Nanobody design against a SlyX family protein from Rhodocyclales

Target sequence: MMDGSIEERFARIESKLALAEDTVDALNMTVFRQQKQIERLQTQLAEMHRQMATLKPDSRRDLRDEIPPHY

Starting nanobody, numbered sequentially along the chain: QVQLQESGGGLVQAGGSLRLSCAASGTISRFYFLGWYRQAPGKERELVAGISRSGSTIYADSVKGRFTISRDNAKNTVYLQMNSLKPEDTAVYYCAVSSSRLWVLHPEYFYWGQGTQVTVSS

In silico complex, binder last:
């Protein structure tokens, strides 16, 4: 009767190791996707900032039309 | 030190297919990540497809369903099958590998190939 043979213990350890390595792989992939989402959000914030600047009264005017005289 | 050599690039019409190959000078089963990146003129290099040591794959959203990454450990080669090609897929394609278990945190330690040009005409 087999009741905890060395071979069975090694098989259990190897199984747990494979699951742990799969988990590290999954975490690598999750971190990669989160990094890309952060980059997308940063790009969206930069675009929103530029769009807010174009809402100011002078952002689209021809400078010849609006430049005050200088001295 | 590892050397990577890409092949299989070229000119193809939209809707066509290409298969890229990347031969490595070492045993690829020892790498924790193998991937294909691409860079179009004026754009940053981006991941196209990757495969981990355990066989998990990732793909850029723009290529899902059209591209397939695979590897042949006996030949020390990683492949990118590209189907239904579009003009926006035009880029230099680079093979990349990492020997780091934490490859996502250390992109500076990737080994890179020299690149192969893929041009998709409309």
């Amino acid at each position: 009767m087999m009741d905890g043979s060395i071979e069975e213990r090694f098989a259990r350890i190897e199984s747990k190791l494979a699951l742990a390595e799969d988990t590290v792989d999954a975490l690598n992939m999750t971190v990669f996707r989160q990094q890309k989402q952060i980059e997308r959000l940063q790009t969206q914030l930069a675009e929103m900032h530029r769009q807010m600047a174009t809402l100011k009264p002078d952002s689209r005017r021809d400078l010849r039309d609006e430049i005050p005289p200088h001295y | 030190q590892v050397q990577l050599q890409e092949s299989g690039g070229g000119l193809v019409q939209a809707g066509g297919s290409l298969r890229l190959s990347c031969a490595a000078s070492g045993t690829i089963s020892r790498f924790y990540f193998l991937g294909w990146y691409r860079q179009a003129p004026g754009k940053e290099r981006e991941l196209v497809a990757g495969i981990s040591r355990s066989g998990s794959t990732i793909y850029a959203d723009s290529v899902k369903g059209r591209f397939t990454i695979s590897r042949d450990n006996a030949k020390n080669t990683v492949y990118l099958q590209m189907n239904s090609l579009k003009p926006e897929d035009t880029a230099v394609y680079y093979c990349a590998v990492s020997s780091s278990r934490l490859w996502v945190l250390h992109p500076e330690y990737f080994y890179w190939g020299q690149g192969t040009q893929v041009t998709v005409s409309s």

All structures and changes in binding below were computed by a model, not measured at the bench.

Step 1. W103→H, in CDR3, brought a large decline in predicted affinity from the starting design. The tryptophan had packed against target N28 and M29, whereas the histidine variant could not be placed reliably on the target. The smaller, more polar ring probably could not cover the same surface. W103 stayed.

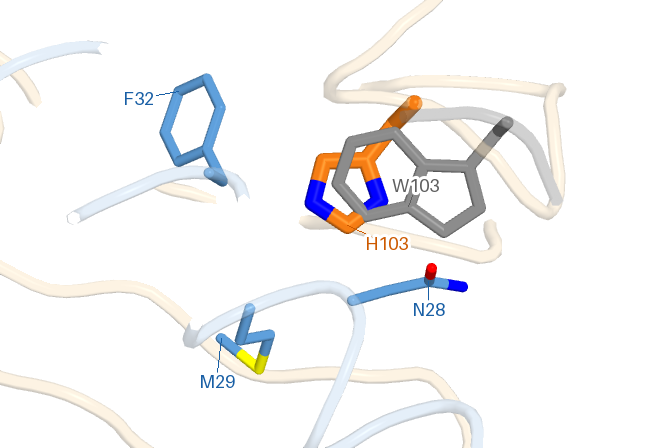
W103→H near target N28, M29 and F32, with the old side chain in gray, the new one in orange and target residues in blue. These views use one predicted model apiece and draw its polar contacts as dashes; the description keeps to bonds found in a majority of the models.

Step 2. The binder bearing S56→T and I58→T, both in CDR2, was predicted to engage the target less tightly than the starting design. S56 had rested against target M29, and I58 against M29 and F32. The variant had no dependable pose. Trading isoleucine for a shorter, polar side chain may have weakened a hydrophobic contact, but the two effects could not be separated. Neither mutation was kept.

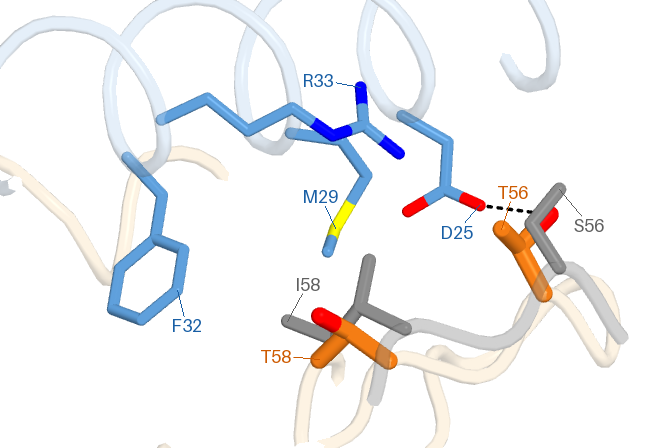
S56→T and I58→T with target D25, M29, F32 and R33.

Step 3. When R53→K was introduced in CDR2, the modelled complex was about as tight as before. Arginine and lysine each only grazed target D25. The swap preserved a positive charge near an acidic stretch of the target, which may explain the tolerance. R53 was retained.

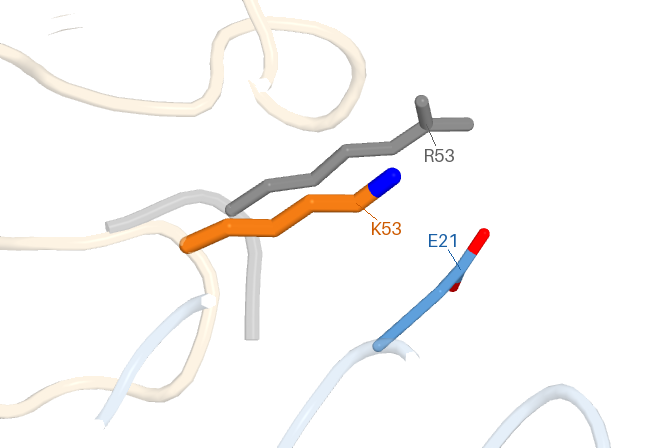
R53→K with target E21.

Step 4. For predicted binding, R101→T in CDR3 was inconsequential. Both residues hydrogen-bonded to target N28 through the backbone, a contact that did not evidently need the long, charged side chain. The mutation was not carried forward.

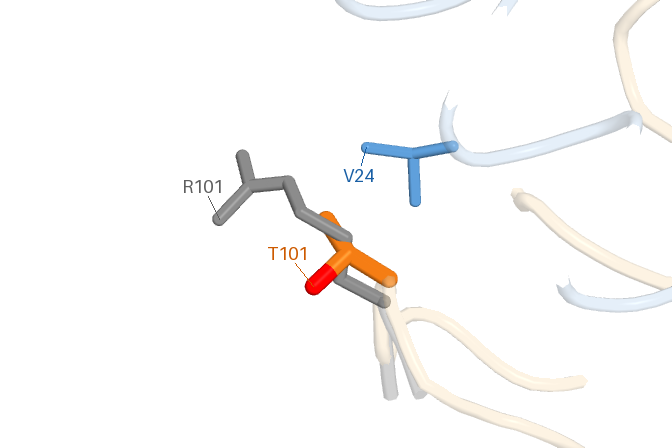
R101→T with target V24.

Step 5. F33→N, in CDR1, produced a large decrease in computed binding. The binder's F33 had made no persistent contact with the target, yet the asparagine variant lacked a reliable pose. Direct contacts did not explain this, though the ring may have supported the neighboring binding loops. F33 stayed.

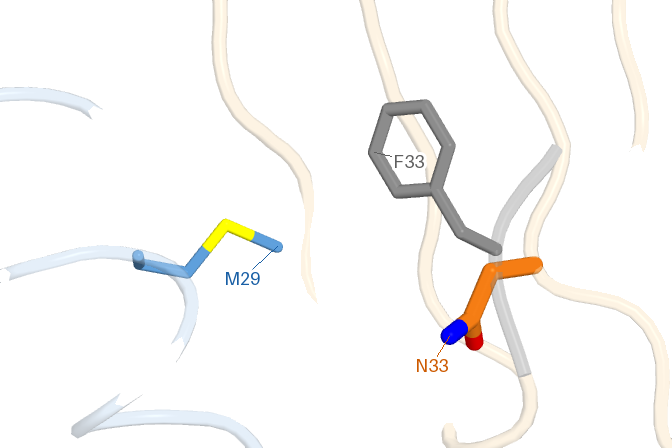
F33→N near target M29, with the variant laid onto the earlier design's pose.

Step 6. With S54→G in CDR2, predicted affinity showed no real departure from the best design so far. Serine had hydrogen-bonded to target D25, and glycine reached the same residue through its backbone. The hydroxyl therefore seemed dispensable in this setting. Serine remained in place.

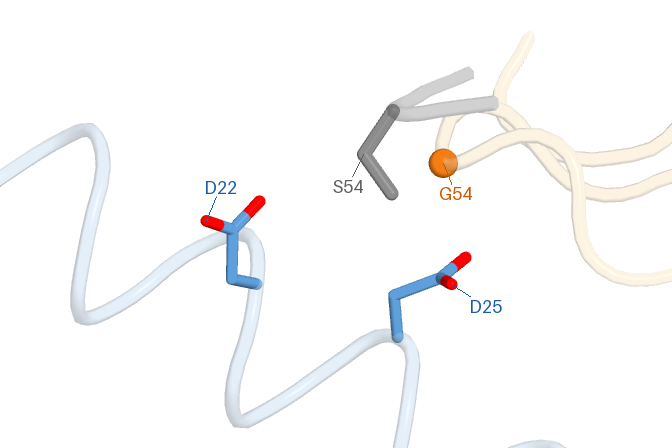
S54→G with target D22 and D25.

Step 7. The binder carrying W103→Q and V104→L in CDR3 was expected to hold the target far less tightly. W103 had packed on target N28 and M29, while V104 had lain against N28, V31 and F32 and formed a backbone hydrogen bond to N28. No trustworthy pose emerged for the variant. The result agreed with step 1 in suggesting a need for tryptophan's broad ring, although leucine might also have fitted poorly. Both mutations were dropped.

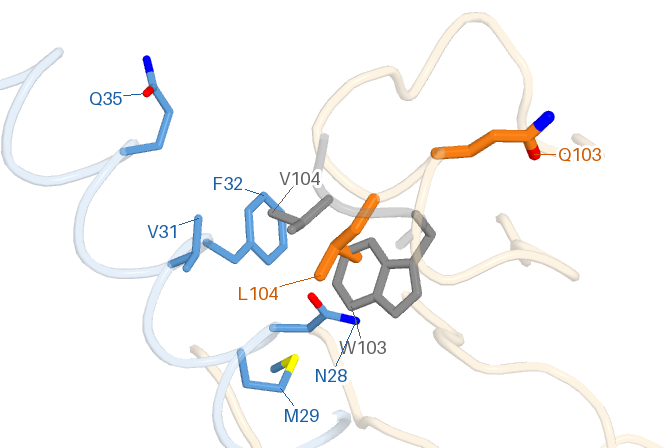
W103→Q and V104→L with target N28, M29, V31, F32 and Q35.

Step 8. Introducing L102→V in CDR3 left the predicted strength of the complex essentially unchanged. Leucine had only brushed target N28, and valine brushed V24 and N28. The binder's W103 gained a backbone hydrogen bond to N28, without apparent benefit. Either aliphatic side chain seemed adequate at this edge of the interface, and L102 was retained.

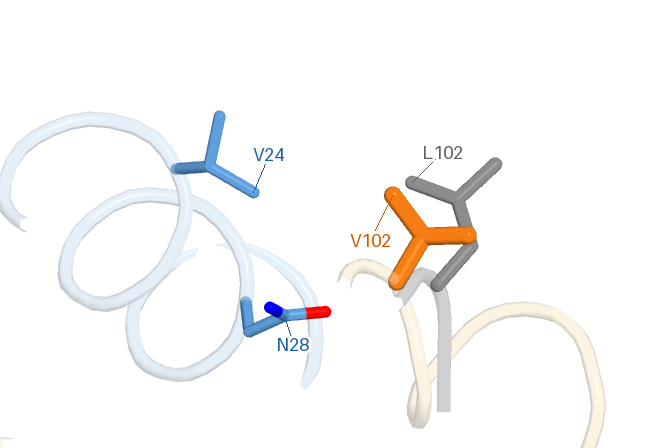
L102→V with target V24 and N28.

Step 9. Together, S52→T in CDR2 and L102→W in CDR3 were harmful to predicted binding. S52 had hydrogen-bonded to target D25, and L102 had made only glancing contact with N28. The variant's placement was too uncertain to assign new contacts. Threonine's extra methyl group or tryptophan's bulk could have caused crowding, but the pair did not distinguish them. Neither was kept.

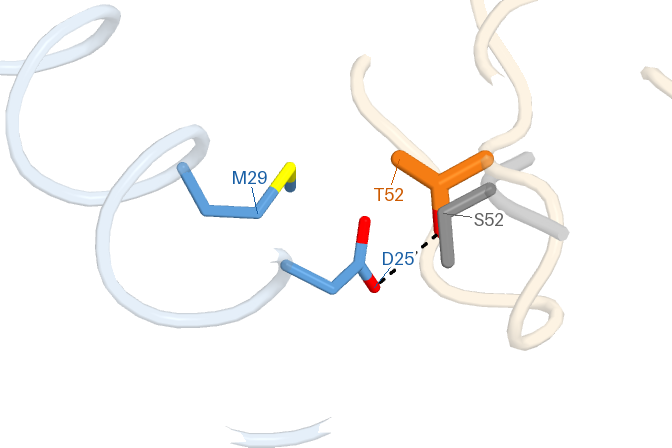
S52→T with target D25 and M29.

Step 10. S52→A alone gave no appreciable change in computed binding. The hydrogen bond to target D25 disappeared, leaving alanine in faint contact with D25 and M29. Meanwhile, binder S54 gained packing on target D25, and binder R101 on target V24. Either these contacts compensated or the serine's bond had contributed little. The starting sequence remained the best design so far.

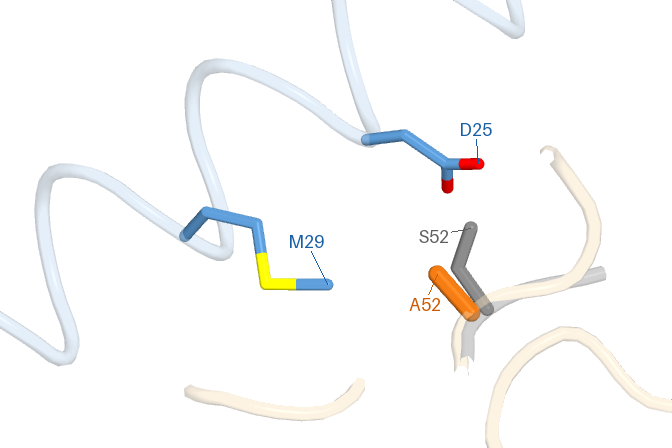
S52→A with target D25 and M29.

Step 11. S56→R in CDR2, combined with S100→H in CDR3, improved predicted affinity. Where serine had touched only target M29, R56 formed a salt bridge with D22 and packed along D25, A26 and M29. Binder S54 also gained a hydrogen bond and packing with target D22, and binder R101 packed on target V24. Position 100 had no steady target contact before or after. Arginine's long stem and charged tip offered a plausible explanation, but neither mutation was tested alone. Both were carried forward.

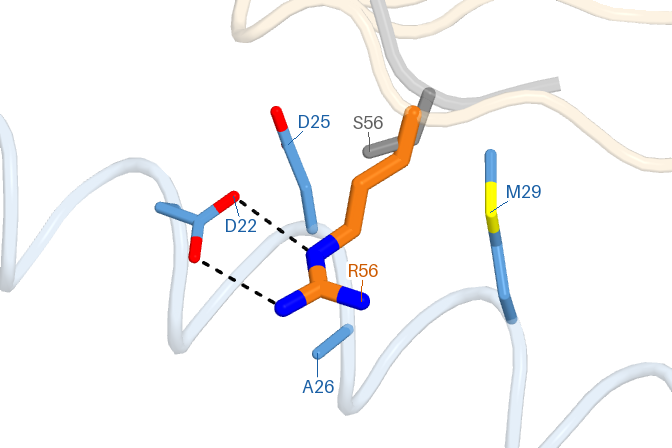
S56→R with target D22, D25, A26 and M29.

Step 12. The binder bearing R101→S was predicted to engage the target about as tightly as the best design so far. Serine gave up the packing on target V24 but kept the backbone hydrogen bond to N28. As in step 4, the main chain appeared to matter more than the side chain here. R101 stayed.

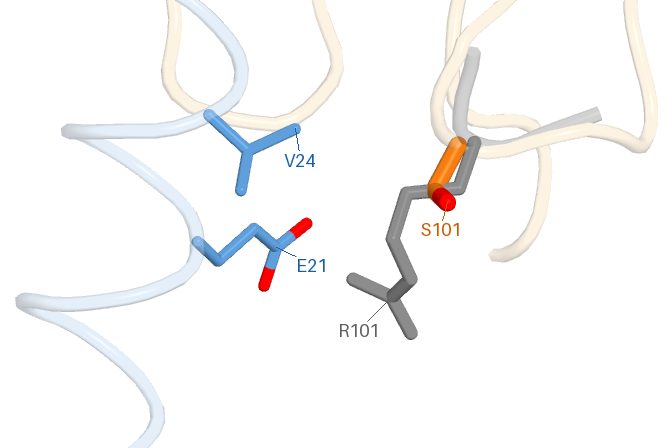
R101→S with target E21 and V24.

Step 13. When S52→V was introduced, the modelled complex was much weaker. Valine still packed on target D25 but could not hydrogen-bond to it as serine had. Binder S54 gained packing on D25 but lost its hydrogen bond to target D22. Also gone were binder R53's salt bridge with target E21 and binder W103's packing on target M29. Since alanine had been tolerated, the missing hydroxyl was an unlikely sole cause. A branched side chain probably crowded this site, which would also fit the threonine in step 9. The mutation was discarded.

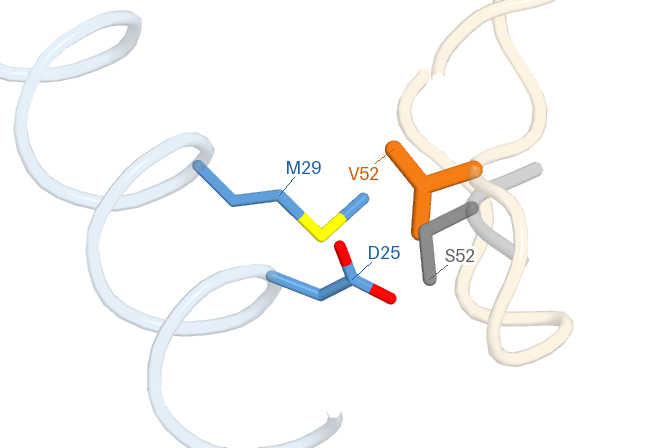
S52→V with target D25 and M29.

Step 14. For predicted binding, S54→N was beneficial. Serine had hydrogen-bonded to target D22 and D25 and packed on D22. Asparagine kept the bond to D22 and the backbone bond to D25, lost the side-chain bond to D25, and shifted its packing to D25. Nearby, binder R56 exchanged packing on D25 for a salt bridge, binder T57 gained a backbone hydrogen bond to target R33, and binder F33 met target M29. Binder S52 lost its packing on D25, and binder R53 its salt bridge with target E21. The amide may have seated CDR2 more favorably along the helix. N54 joined the best design so far.

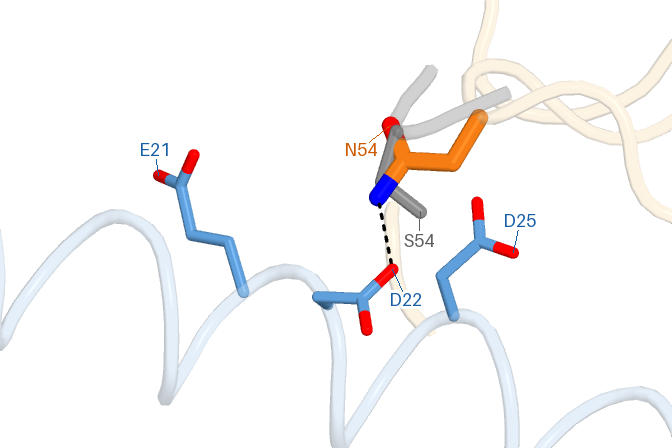
S54→N with target E21, D22 and D25.

Step 15. N54→R caused a decrease in computed binding. Arginine packed against target D22 and D25 but formed no salt bridge and kept neither of asparagine's hydrogen bonds. Binder F33 lost contact with target M29, and binder T57 lost its bond to target R33. Despite the acidic surroundings, this position seemed to need a compact residue more than a positive charge. N54 was retained.

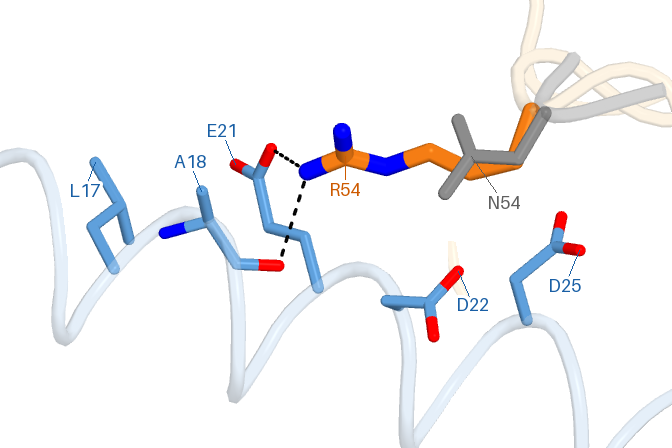
N54→R with target L17, A18, E21, D22 and D25.

Step 16. L34→M, in CDR1, raised predicted affinity above that of the best design so far. Neither side chain made a lasting contact with the target. However, binder F33 moved its packing from target M29 to F32, and framework residue L47 gained packing on target K36. The effect was presumably indirect, perhaps through altered packing inside the nanobody. M34 was carried forward.

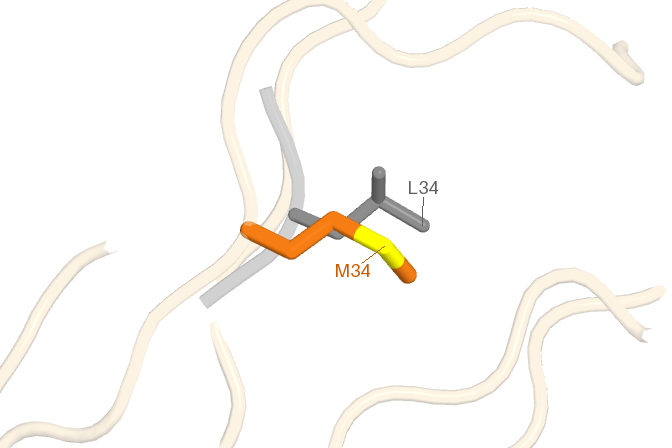
L34→M, with no target residue close enough to be drawn.

Step 17. The binder bearing N54→S and L102→Y was predicted to engage the target far less tightly than the best design so far. Serine kept asparagine's contacts with target D22 and D25 and added a hydrogen bond to D25. Tyrosine packed on target V24, where leucine had only skimmed V24 and N28. Binder S52 and R56 gained packing on D25, but R56 lost its salt bridge there. Binder F33 and L47 also lost their packing on target F32 and K36, respectively. Undoing step 14 probably played a part, and the bulky ring may have shifted the binder, but their shares were unresolved. Both mutations were rejected.

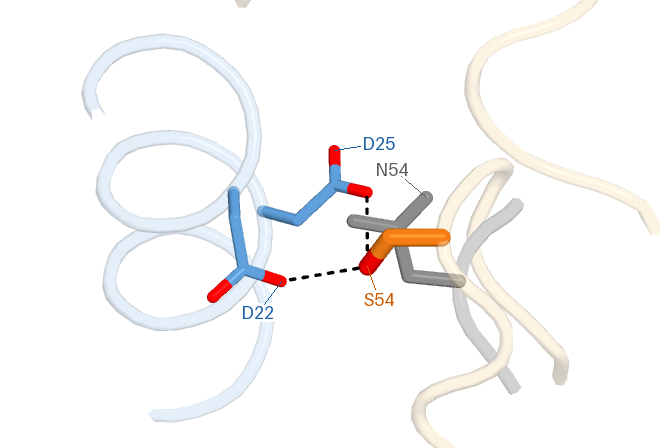
N54→S with target D22 and D25.

The best design overall came from step 16 and carried L34→M, S54→N, S56→R and S100→H. Its predicted binding was far better than at the start, with moderate confidence in the modelled interface.

Final sequence: QVQLQESGGGLVQAGGSLRLSCAASGTISRFYFMGWYRQAPGKERELVAGISRNGRTIYADSVKGRFTISRDNAKNTVYLQMNSLKPEDTAVYYCAVSSHRLWVLHPEYFYWGQGTQVTVSS

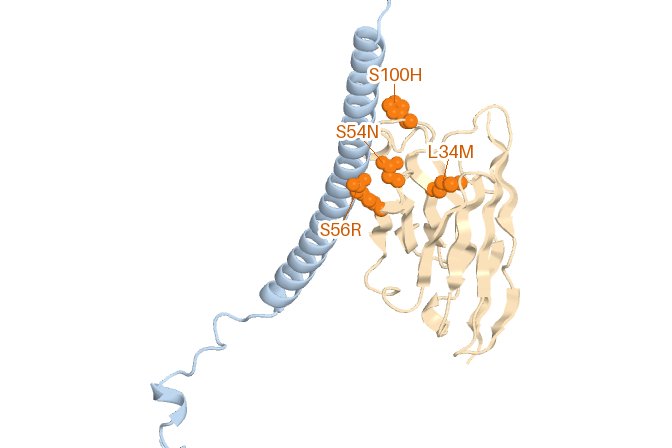
The final complex, with the target in pale blue, the binder in pale orange and side chains that differ from the start as orange spheres.

The predictions favored a binder that matched both acidic and hydrophobic patches on the target's helical surface. Target D22 and D25 were served by CDR2, with a small residue at 52, asparagine at 54 for hydrogen bonding, and arginine at 56 for salt bridges, although that arginine was only tested alongside H100. Target M29, V31 and F32 were covered by hydrophobic side chains, chiefly the binder's W103, V104 and I58, joined at F32 by F33 and L47. Target N28 took backbone hydrogen bonds from binder positions 101, 103 and 104. At the margins, binder D61 paired with target R40 and binder R101 with target E21, though position 101 had tolerated small polar residues in earlier designs. Methionine was preferred at binder position 34 despite making no steady target contact.

The predictions argued against replacing the binder's W103 or F33 with smaller polar residues, and against valine at 52 or arginine at 54. Threonine at 52, 56 or 58, leucine at 104 and large aromatics at 102 also warranted caution, but each appeared only in an unfavorable pair, so its own cost remained uncertain.